# Substitutions in an antibody Fv modelled against a Luteibacter DUF2188 protein

The target was a DUF2188 domain-containing protein from Luteibacter, possibly a single domain of it, and the binder was an antibody Fv. All structures and outcomes below are model predictions, and none was tested experimentally.

Target: MQRTTLYLPFTTSPRGVWNVRRNADIIGQFPTRDEAMRHALSMIESITVHGGQPVDLKVEDEDGTWHLAELPEVTRRRI

Starting design: VH: QVQLQQSGPDVVRPGVSVKISCKGSGYTFTDFHMHWVKQSHAKSLEWIGVILVRSDKTKYNQKFKGKAAITVDKSSSTAYLELARLTSEDSAIYYCASEPGGYDMDYWGQGTSVTVSS VL: DIVLTQSPATLSVTPGDSVSLSCRASQTVDIDLHWYQQKSHESPRLLIKYISESVSGIPSRFSGSGSGTDFTLSINSVETEDFGMYFCQQKTKKNYTFGAGTKLELK

Modelled complex:
């Protein structure tokens, strides 16, 4: 019954950081979206491959729309 | 210091249009999205819409399509809300609000009272 | 559309009390649940964003919690400056909606 969702909110602030959140909690802050994305994907891979728990990643685009991210194939084995 | 300064109160007759301004200062205007929010008599808050100032892209609450138009003048760091064909139901306080991404409204203008008088 | 139901509608307290304000969503909400304070004759101001994240300049006695459909704003040791309206707000792809608010007032 444990599902974990990682969230990557959008930011346009010039001093803003790109947050990776596990549910609501900030677990990482990065200066760029690409760095935040890489960290999120690395965490998902670790959790799913070694921990055996389902993980979703949602990414917010500029207009505030959340999208379920397409995960790398090795992490997709979990449904 | 970020400030959102709105135009003064309007008292108007039914059927006319009104245009409310919101001037941003203390920041780079294109860094923040700009929202408009209506507060009616019963203290209820309604989101009208947003303009993504950098791209000029707008989104509206469906309820306000045809009633509200959101625009910006980047050269004057000013956002506008135009309300068309006013009725007594449009009498409210209108706020501009800004937030750097994420749509949590961190900075608010002082509000503009619109009163539609028959 | 998601409906946010806040309870109680009015909460009468003595300064120093600790209180909890409820916000319930008609459907599951992701992390886009935020709390605002509006004092009499003032604009709303953001108190808590993303369910539980503190906002710079907001006293630490304010905290947020919850998930799914049930969310809470907590105020430890209410101060006289805290009286006013409290709103929760959520975002979906199509709309932003606010709860009707909880009025915090002196007992």
């Amino acid at each position: 019954m444990q599902r974990t969702t990682l969230y990557l909110p959008f930011t346009t602030s010039p001093r803003g950081v790109w947050n990776v959140r596990r549910n609501a909690d900030i677990i990482g802050q990065f200066p760029t979206r690409d760095e935040a994305m890489r960290h999120a994907l690395s965490m998902i891979e670790s959790i799913t491959v070694h921990g055996g728990q389902p993980v979703d990643l949602k990414v917010e685009d500029e207009d505030g729309t959340w999208h379920l991210a397409e995960l790398p194939e090795v992490t997709r084995r979990r449904i | 210091q970020v400030q959102l300064q709105q135009s003064g109160p309007d008292v108007v007759r039914p059927g006319v249009s009104v245009k409310i301004s919101c001037k941003g200062s203390g920041y780079t205007f294109t860094d923040f999205h700009m929202h408009w929010v209506k507060q009616s008599h019963a203290k209820s808050l309604e989101w009208i819409g947003v303009i993504l100032v950098r791209s000029d892209k707008t989104k509206y609450n469906q309820k306000f399509k045809g009633k509200a138009a959101i625009t910006v003048d980047k050269s004057s760091s000013t956002a506008y809300l135009e309300l068309a064909r006013l009725t007594s139901e449009d009498s409210a306080i209108y706020y501009c609000a800004s937030e750097p991404g994420g749509y949590d409204m961190d900075y608010w203008g002082q509000g503009t009272s619109v009163t539609v008088s028959s | 559309d998601i409906v946010l139901t806040q309870s109680p509608a009015t909460l009468s307290v003595t300064p120093g009390d600790s209180v909890s304000l409820s916000c319930r969503a008609s459907q599951t909400v992701d992390i886009d649940l935020h709390w605002y304070q509006q004092k009499s004759h003032e604009s709303p101001r953001l108190l808590i964003k993303y369910i539980s994240e503190s906002v710079s300049g907001i006293p630490s006695r304010f905290s947020g919690s919850g998930s799914g459909t049930d969310f809470t704003l907590s105020i430890n040791s209410v101060e006289t400056e805290d009286f006013g309206m409290y709103f929760c707000q959520q975002k979906t792809k199509k709309n932003y909606t606010f709860g009707a608010g909880t009025k915090l007032e002196l007992k």

Residues are numbered sequentially along each chain. Binder residues are marked heavy or light, and unmarked residues belong to the target.

In the starting design, the light chain lay against the target's strands, meeting Y7, T65 and W66 and forming salt bridges with R21, K58 and E60. The heavy chain reached the loop residues T12, E62 and D63 and hydrogen-bonded to the backbone of the latter two. Each variant was built on, and compared with, the best design at that point, termed the parent.

## Heavy K57→Y/light D30→E

Heavy K57 (CDR-H2) only grazed D63, while light D30 (CDR-L1) packed against and hydrogen-bonded to Y7 and formed a salt bridge with K58. The predicted outcome was no real change in binding, and the parent was kept. The pose shifted, and heavy Y57 found no stable partner. Light E30 preserved the aspartate's interactions and added packing on K58 and W66, while light K93 and K94 gained contacts with G64 and D63, respectively. The extra contacts brought no evident net benefit.

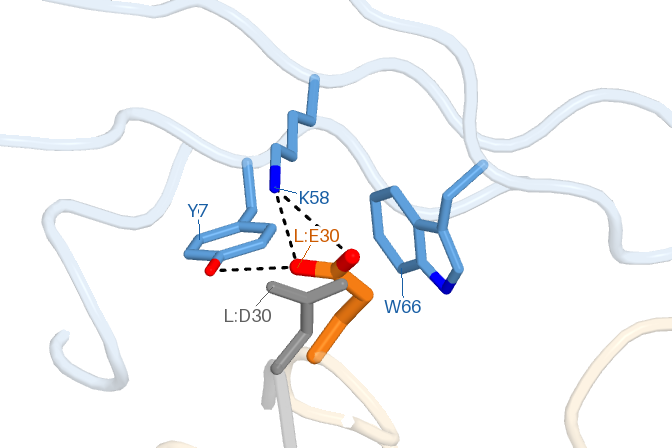
Light D30→E near Y7, K58 and W66, with the old side chain in gray, the new one in orange and target residues in blue. These views use one predicted model apiece and draw its polar contacts as dashes; the text counts only contacts that most of the models share.

## Light D32→E/light K93→N

Light D32 (CDR-L1) packed on and hydrogen-bonded to W66, close to the like charge of E60, and light K93 (CDR-L3) rested on T65. Predicted affinity rose, and this variant became the parent. Light E32 kept the same contacts, whereas light N93 made none consistently. In the shifted pose, heavy K59 packed on D63 and light I31 on N23. Better overall seating may explain the gain, which could not be assigned to either substitution.

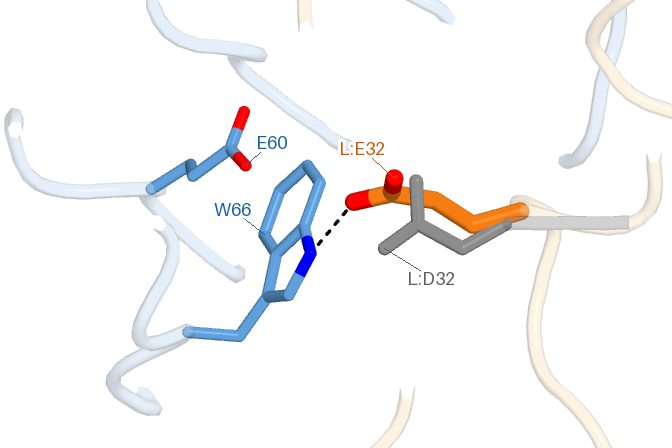
Light D32→E beside E60 and W66.

## Light Y50→E

Light Y50 (CDR-L2) packed against P9 and R21. With glutamate here, modelled binding worsened sharply, and the substitution was discarded. No reliable pose emerged. Although a carboxylate could in principle pair with R21, it probably could not replace the broad ring surface that suits proline and arginine neighbours.

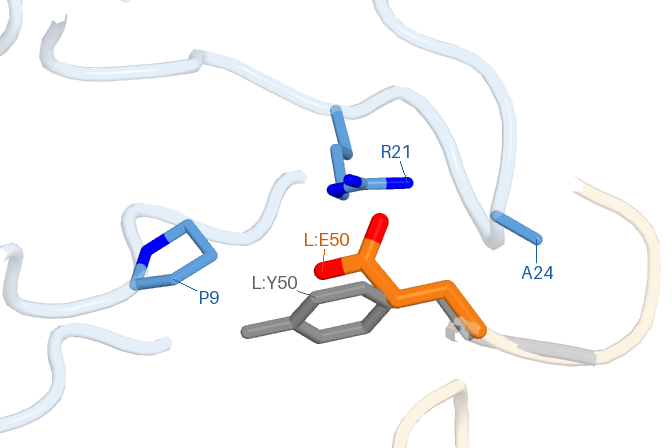
Light Y50→E overlaid on the parent's pose, with P9, R21 and A24.

## Light Y50→D/light I51→V

This variant replaced the same tyrosine over P9 and R21, together with light I51, which lightly brushed A24. The outcome was a large predicted loss of binding, so the parent stood. The complex could not be modelled with confidence. A second acid at light 50 had thus fared like the first, consistent with a need for the ring, although the valine may have contributed.

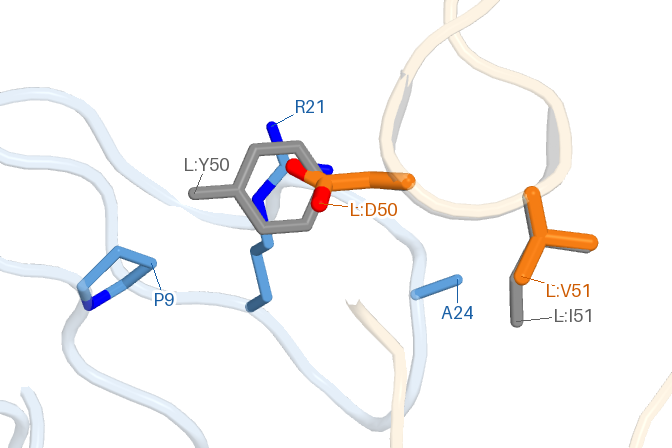
Light Y50→D/light I51→V overlaid on the parent's pose, with P9, R21 and A24.

## Heavy D31→Y/light I31→S

Heavy D31 (CDR-H1) lay against P14, and light I31 (CDR-L1) packed among Y7, N23 and A24. Expected affinity fell steeply, and neither substitution was retained. The Fv had no well-defined placement. Serine would remove most of the nonpolar surface at light 31, but crowding of the P14 loop by tyrosine was also possible.

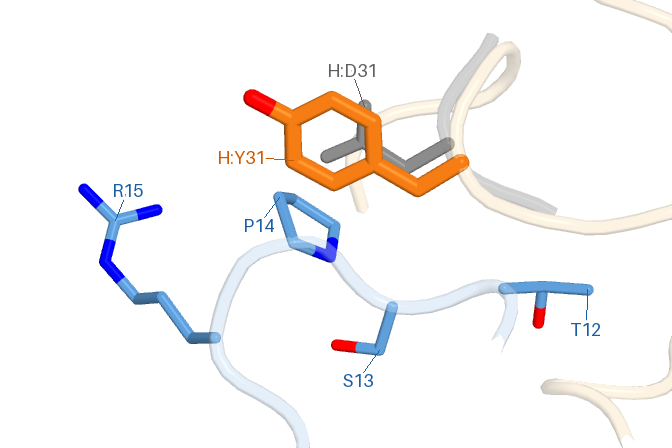
Heavy D31→Y overlaid on the parent's pose, near T12, S13, P14 and R15.

## Light I31→V/light E53→N

Light I31, in contact with Y7, N23 and A24, was shortened, and light E53 (CDR-L2), the salt-bridge partner of R21, was neutralised. Predicted binding became much worse, leaving the parent in place. The pose was uncertain. Valine offers less packing surface and asparagine cannot form a salt bridge, so either change could have been responsible.

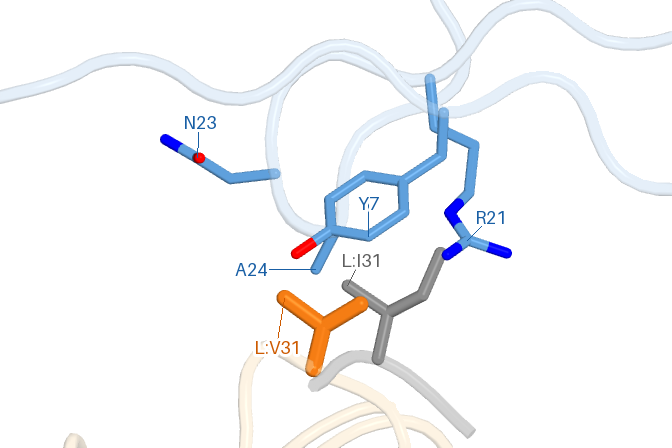
Light I31→V with Y7, R21, N23 and A24.

## Light S52→K

Light S52 (CDR-L2) had no persistent contact with the target. The outcome of introducing lysine was a large gain in predicted binding, and the substitution was carried forward. Light K52 formed a salt bridge with D25, and light N93 now packed on T65 and hydrogen-bonded to the W66 backbone. The long, positive side chain apparently reached an acid that serine could not, and may thereby have steadied the wider light-chain interface.

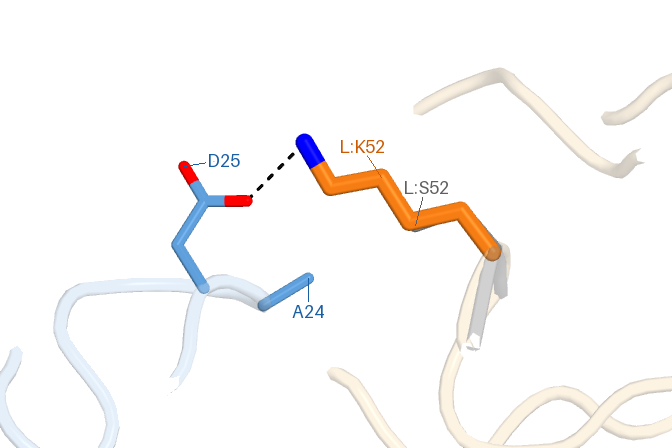
Light S52→K beside A24 and D25.

## Light D30→W/light N93→Y

Light D30 engaged Y7 and K58, while light N93 touched T65 and the W66 backbone. Modelled affinity dropped far below that of the parent, which was kept. No dependable pose was obtained. Tryptophan would forfeit the charge pairing with K58, and either bulky ring might fit poorly where a small polar residue had sat.

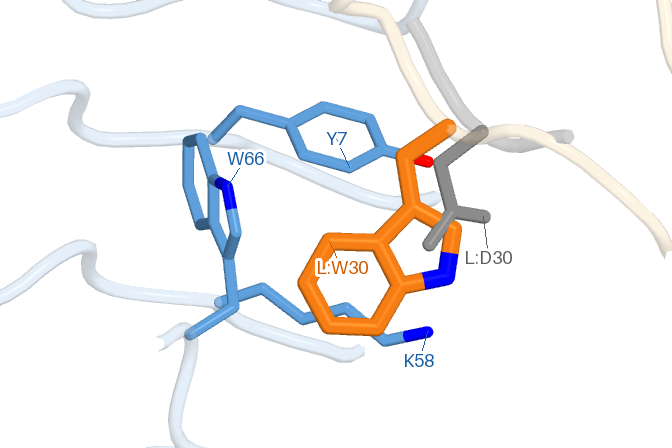
Light D30→W with Y7, K58 and W66.

## Heavy P100→T/light E53→T

Heavy P100 (CDR-H3) made no steady target contact, and light E53 paired with R21. Binding was predicted to worsen greatly, and the pair was set aside. The binding mode was unresolved. Losing the R21 salt bridge was again a plausible cause, but removing proline could also have altered the shape of CDR-H3.

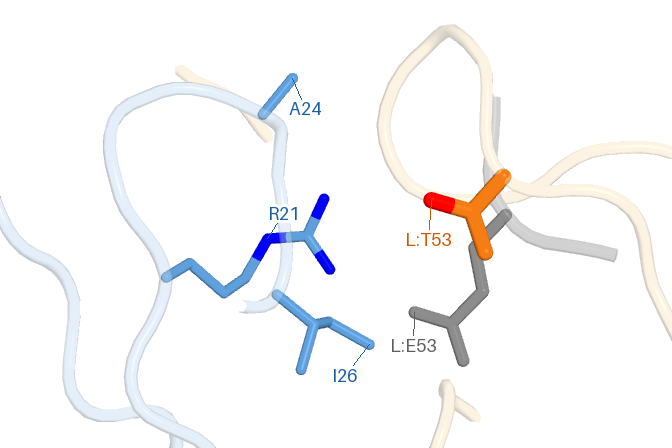
Light E53→T near R21, A24 and I26.

## Light D30→E

Light D30, still bound to Y7 and K58, was now lengthened on its own. The outcome was a predicted loss of binding, and aspartate stayed. Light E30 kept the hydrogen bond and salt bridge and added packing on K58, while light K94 met D63. These contacts did not explain the decline. The earlier neutral result with this glutamate had involved a different parent and an accompanying substitution.

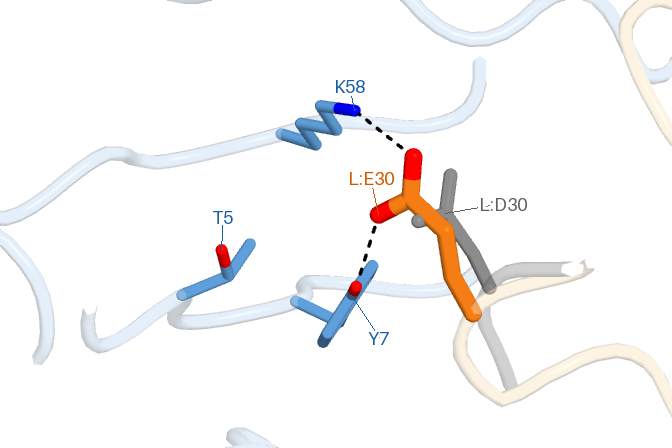
Light D30→E with T5, Y7 and K58.

## Heavy G101→S/light I31→S

Heavy G101 (CDR-H3) lacked a stable target contact, whereas light I31 packed on Y7, N23 and A24. Computed affinity fell sharply, and the parent was unchanged. The model did not settle on a credible pose. Every variant with a smaller residue at light 31 had now behaved this way, suggesting that its packing mattered, though each carried a second substitution.

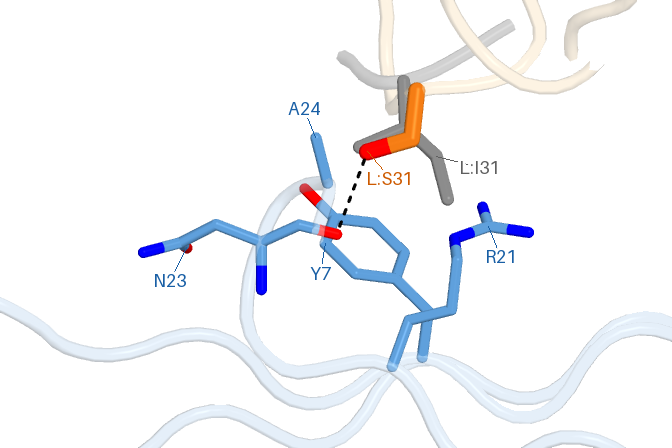
Light I31→S among Y7, R21, N23 and A24.

## Heavy H33→Y/light K52→R

Heavy H33 (CDR-H1) packed on T12 and hydrogen-bonded to the E62 backbone, and light K52 paired with D25. Modelled binding worsened, so neither substitution was adopted. Heavy Y33 and light R52 reproduced those interactions, leaving no clear explanation in the contacts and no way to tell which change was responsible.

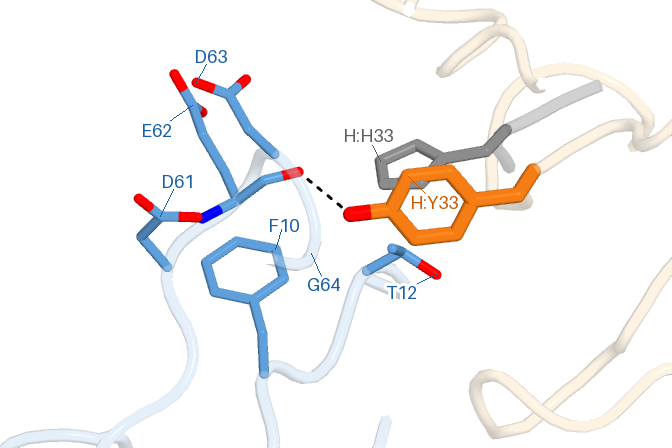
Heavy H33→Y with F10, T12, D61, E62, D63 and G64.

## Light D30→H/light I51→L

Light D30 held Y7 and K58, and light I51 packed on A24. The predicted outcome was a large loss of binding, and the parent was retained. Light L51 still met A24. Light H30 packed on Y7 and K58 but made neither the hydrogen bond nor the salt bridge, and light E32 lost its hydrogen bond to W66. New packing by light K94 on D63 and G64 apparently could not offset these polar losses, although the leucine's share was unknown.

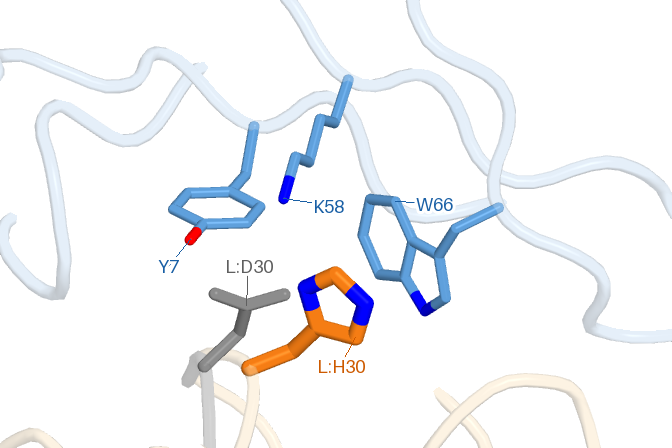
Light D30→H with Y7, K58 and W66.

## Heavy L52→N

Heavy L52 (CDR-H2) packed against E62 and D63. With asparagine, predicted affinity fell, and leucine was kept. Heavy N52 made no lasting contact, and light N93 lost its hydrogen bond to the W66 backbone, although light K94 gained packing on D63. Despite its acidity, this loop seemed to offer a surface better covered by leucine than by a polar amide.

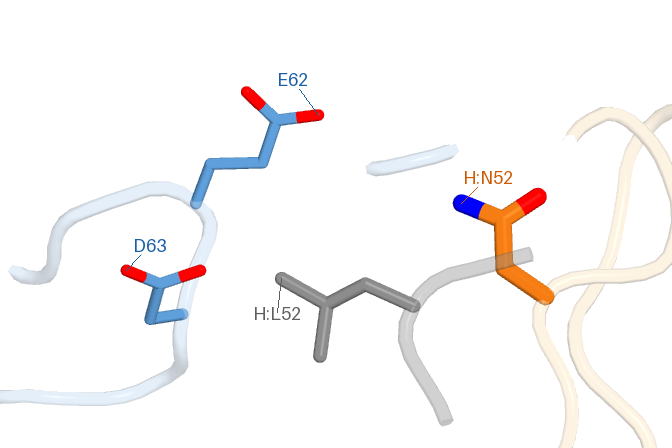
Heavy L52→N beside E62 and D63.

## Heavy G102→D/light T92→D

Neither heavy G102 (CDR-H3) nor light T92 (CDR-L3) touched the target consistently. Computed binding improved, and this variant became the parent. The aspartates made no steady target contacts either, but heavy F32 gained packing on T12. An indirect effect on loop conformation was possible, and the two contributions could not be separated.

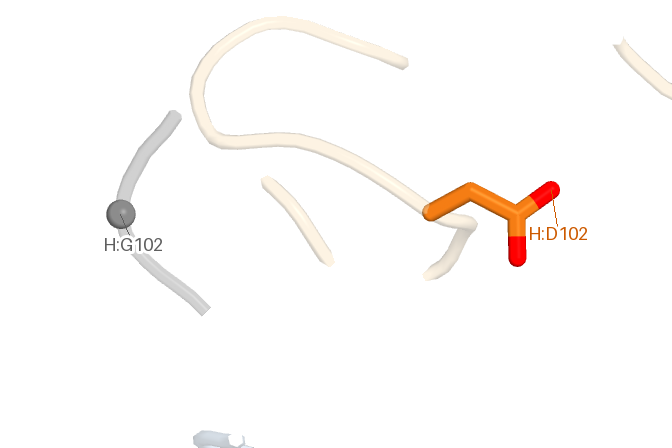
Heavy G102→D with the parent overlaid on the variant's pose and no target residue close enough to be drawn.

## Light I31→F

Light I31, packed on Y7, N23 and A24, was enlarged to an aromatic residue. The outcome was a loss of predicted binding, and isoleucine was retained. Light F31 kept Y7 and A24 and reached R21 and W66, but left N23. Light E32 no longer packed on W66, and heavy K59 lost both its packing and its backbone hydrogen bond with D63. The ring may have nudged the Fv out of position.

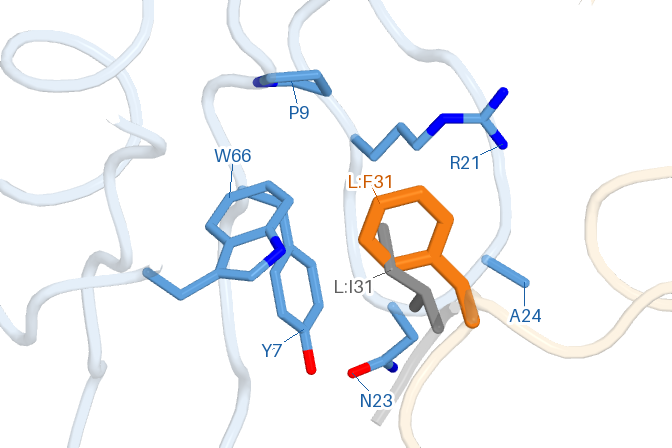
Light I31→F with Y7, P9, R21, N23, A24 and W66.

## Final design and target preferences

The best design carried heavy G102→D and light D32→E/S52→K/T92→D/K93→N. Its interface was modelled with confidence, and its predicted binding was far better than that of the starting design.

Final design: VH: QVQLQQSGPDVVRPGVSVKISCKGSGYTFTDFHMHWVKQSHAKSLEWIGVILVRSDKTKYNQKFKGKAAITVDKSSSTAYLELARLTSEDSAIYYCASEPGDYDMDYWGQGTSVTVSS VL: DIVLTQSPATLSVTPGDSVSLSCRASQTVDIELHWYQQKSHESPRLLIKYIKESVSGIPSRFSGSGSGTDFTLSINSVETEDFGMYFCQQKDNKNYTFGAGTKLELK

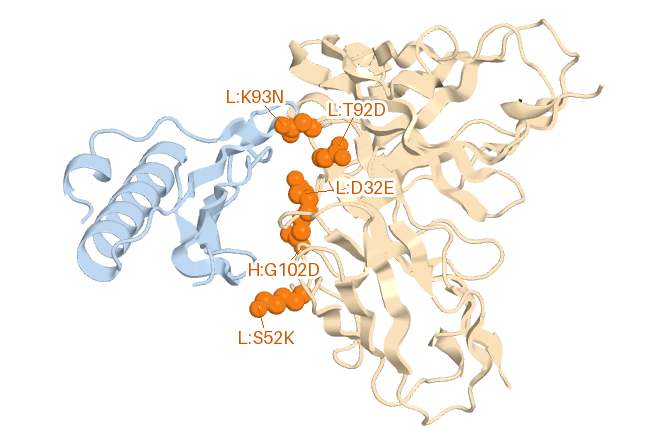
The final complex, with the target in pale blue, the binder in pale orange and side chains differing from the start as orange spheres.

The predictions favored matching charges along the target's strands: lysine at light 52 for D25, the clearest individual gain, and aspartate at light 30 for K58 and Y7. An acid at light 53 for R21 also appeared useful, though it was only changed alongside other positions. Light K91, which paired with E60, was never varied.

For packing, the models preferred tyrosine at light 50 over R21, a medium-sized aliphatic isoleucine at light 31 against Y7, N23 and A24, and leucine at heavy 52 on E62 and D63. Polar light E32 and N93 held W66, while heavy H33 and K59 hydrogen-bonded to the backbone of the acidic loop.

The predictions argued against acids at light 50, a polar replacement for heavy L52, and lengthening or enlarging light D30 or I31. Less directly, they disfavored shrinking light I31 or removing the charge at light 30 or 53. Added contacts were not sufficient in themselves, particularly when established hydrogen bonds or salt bridges were lost.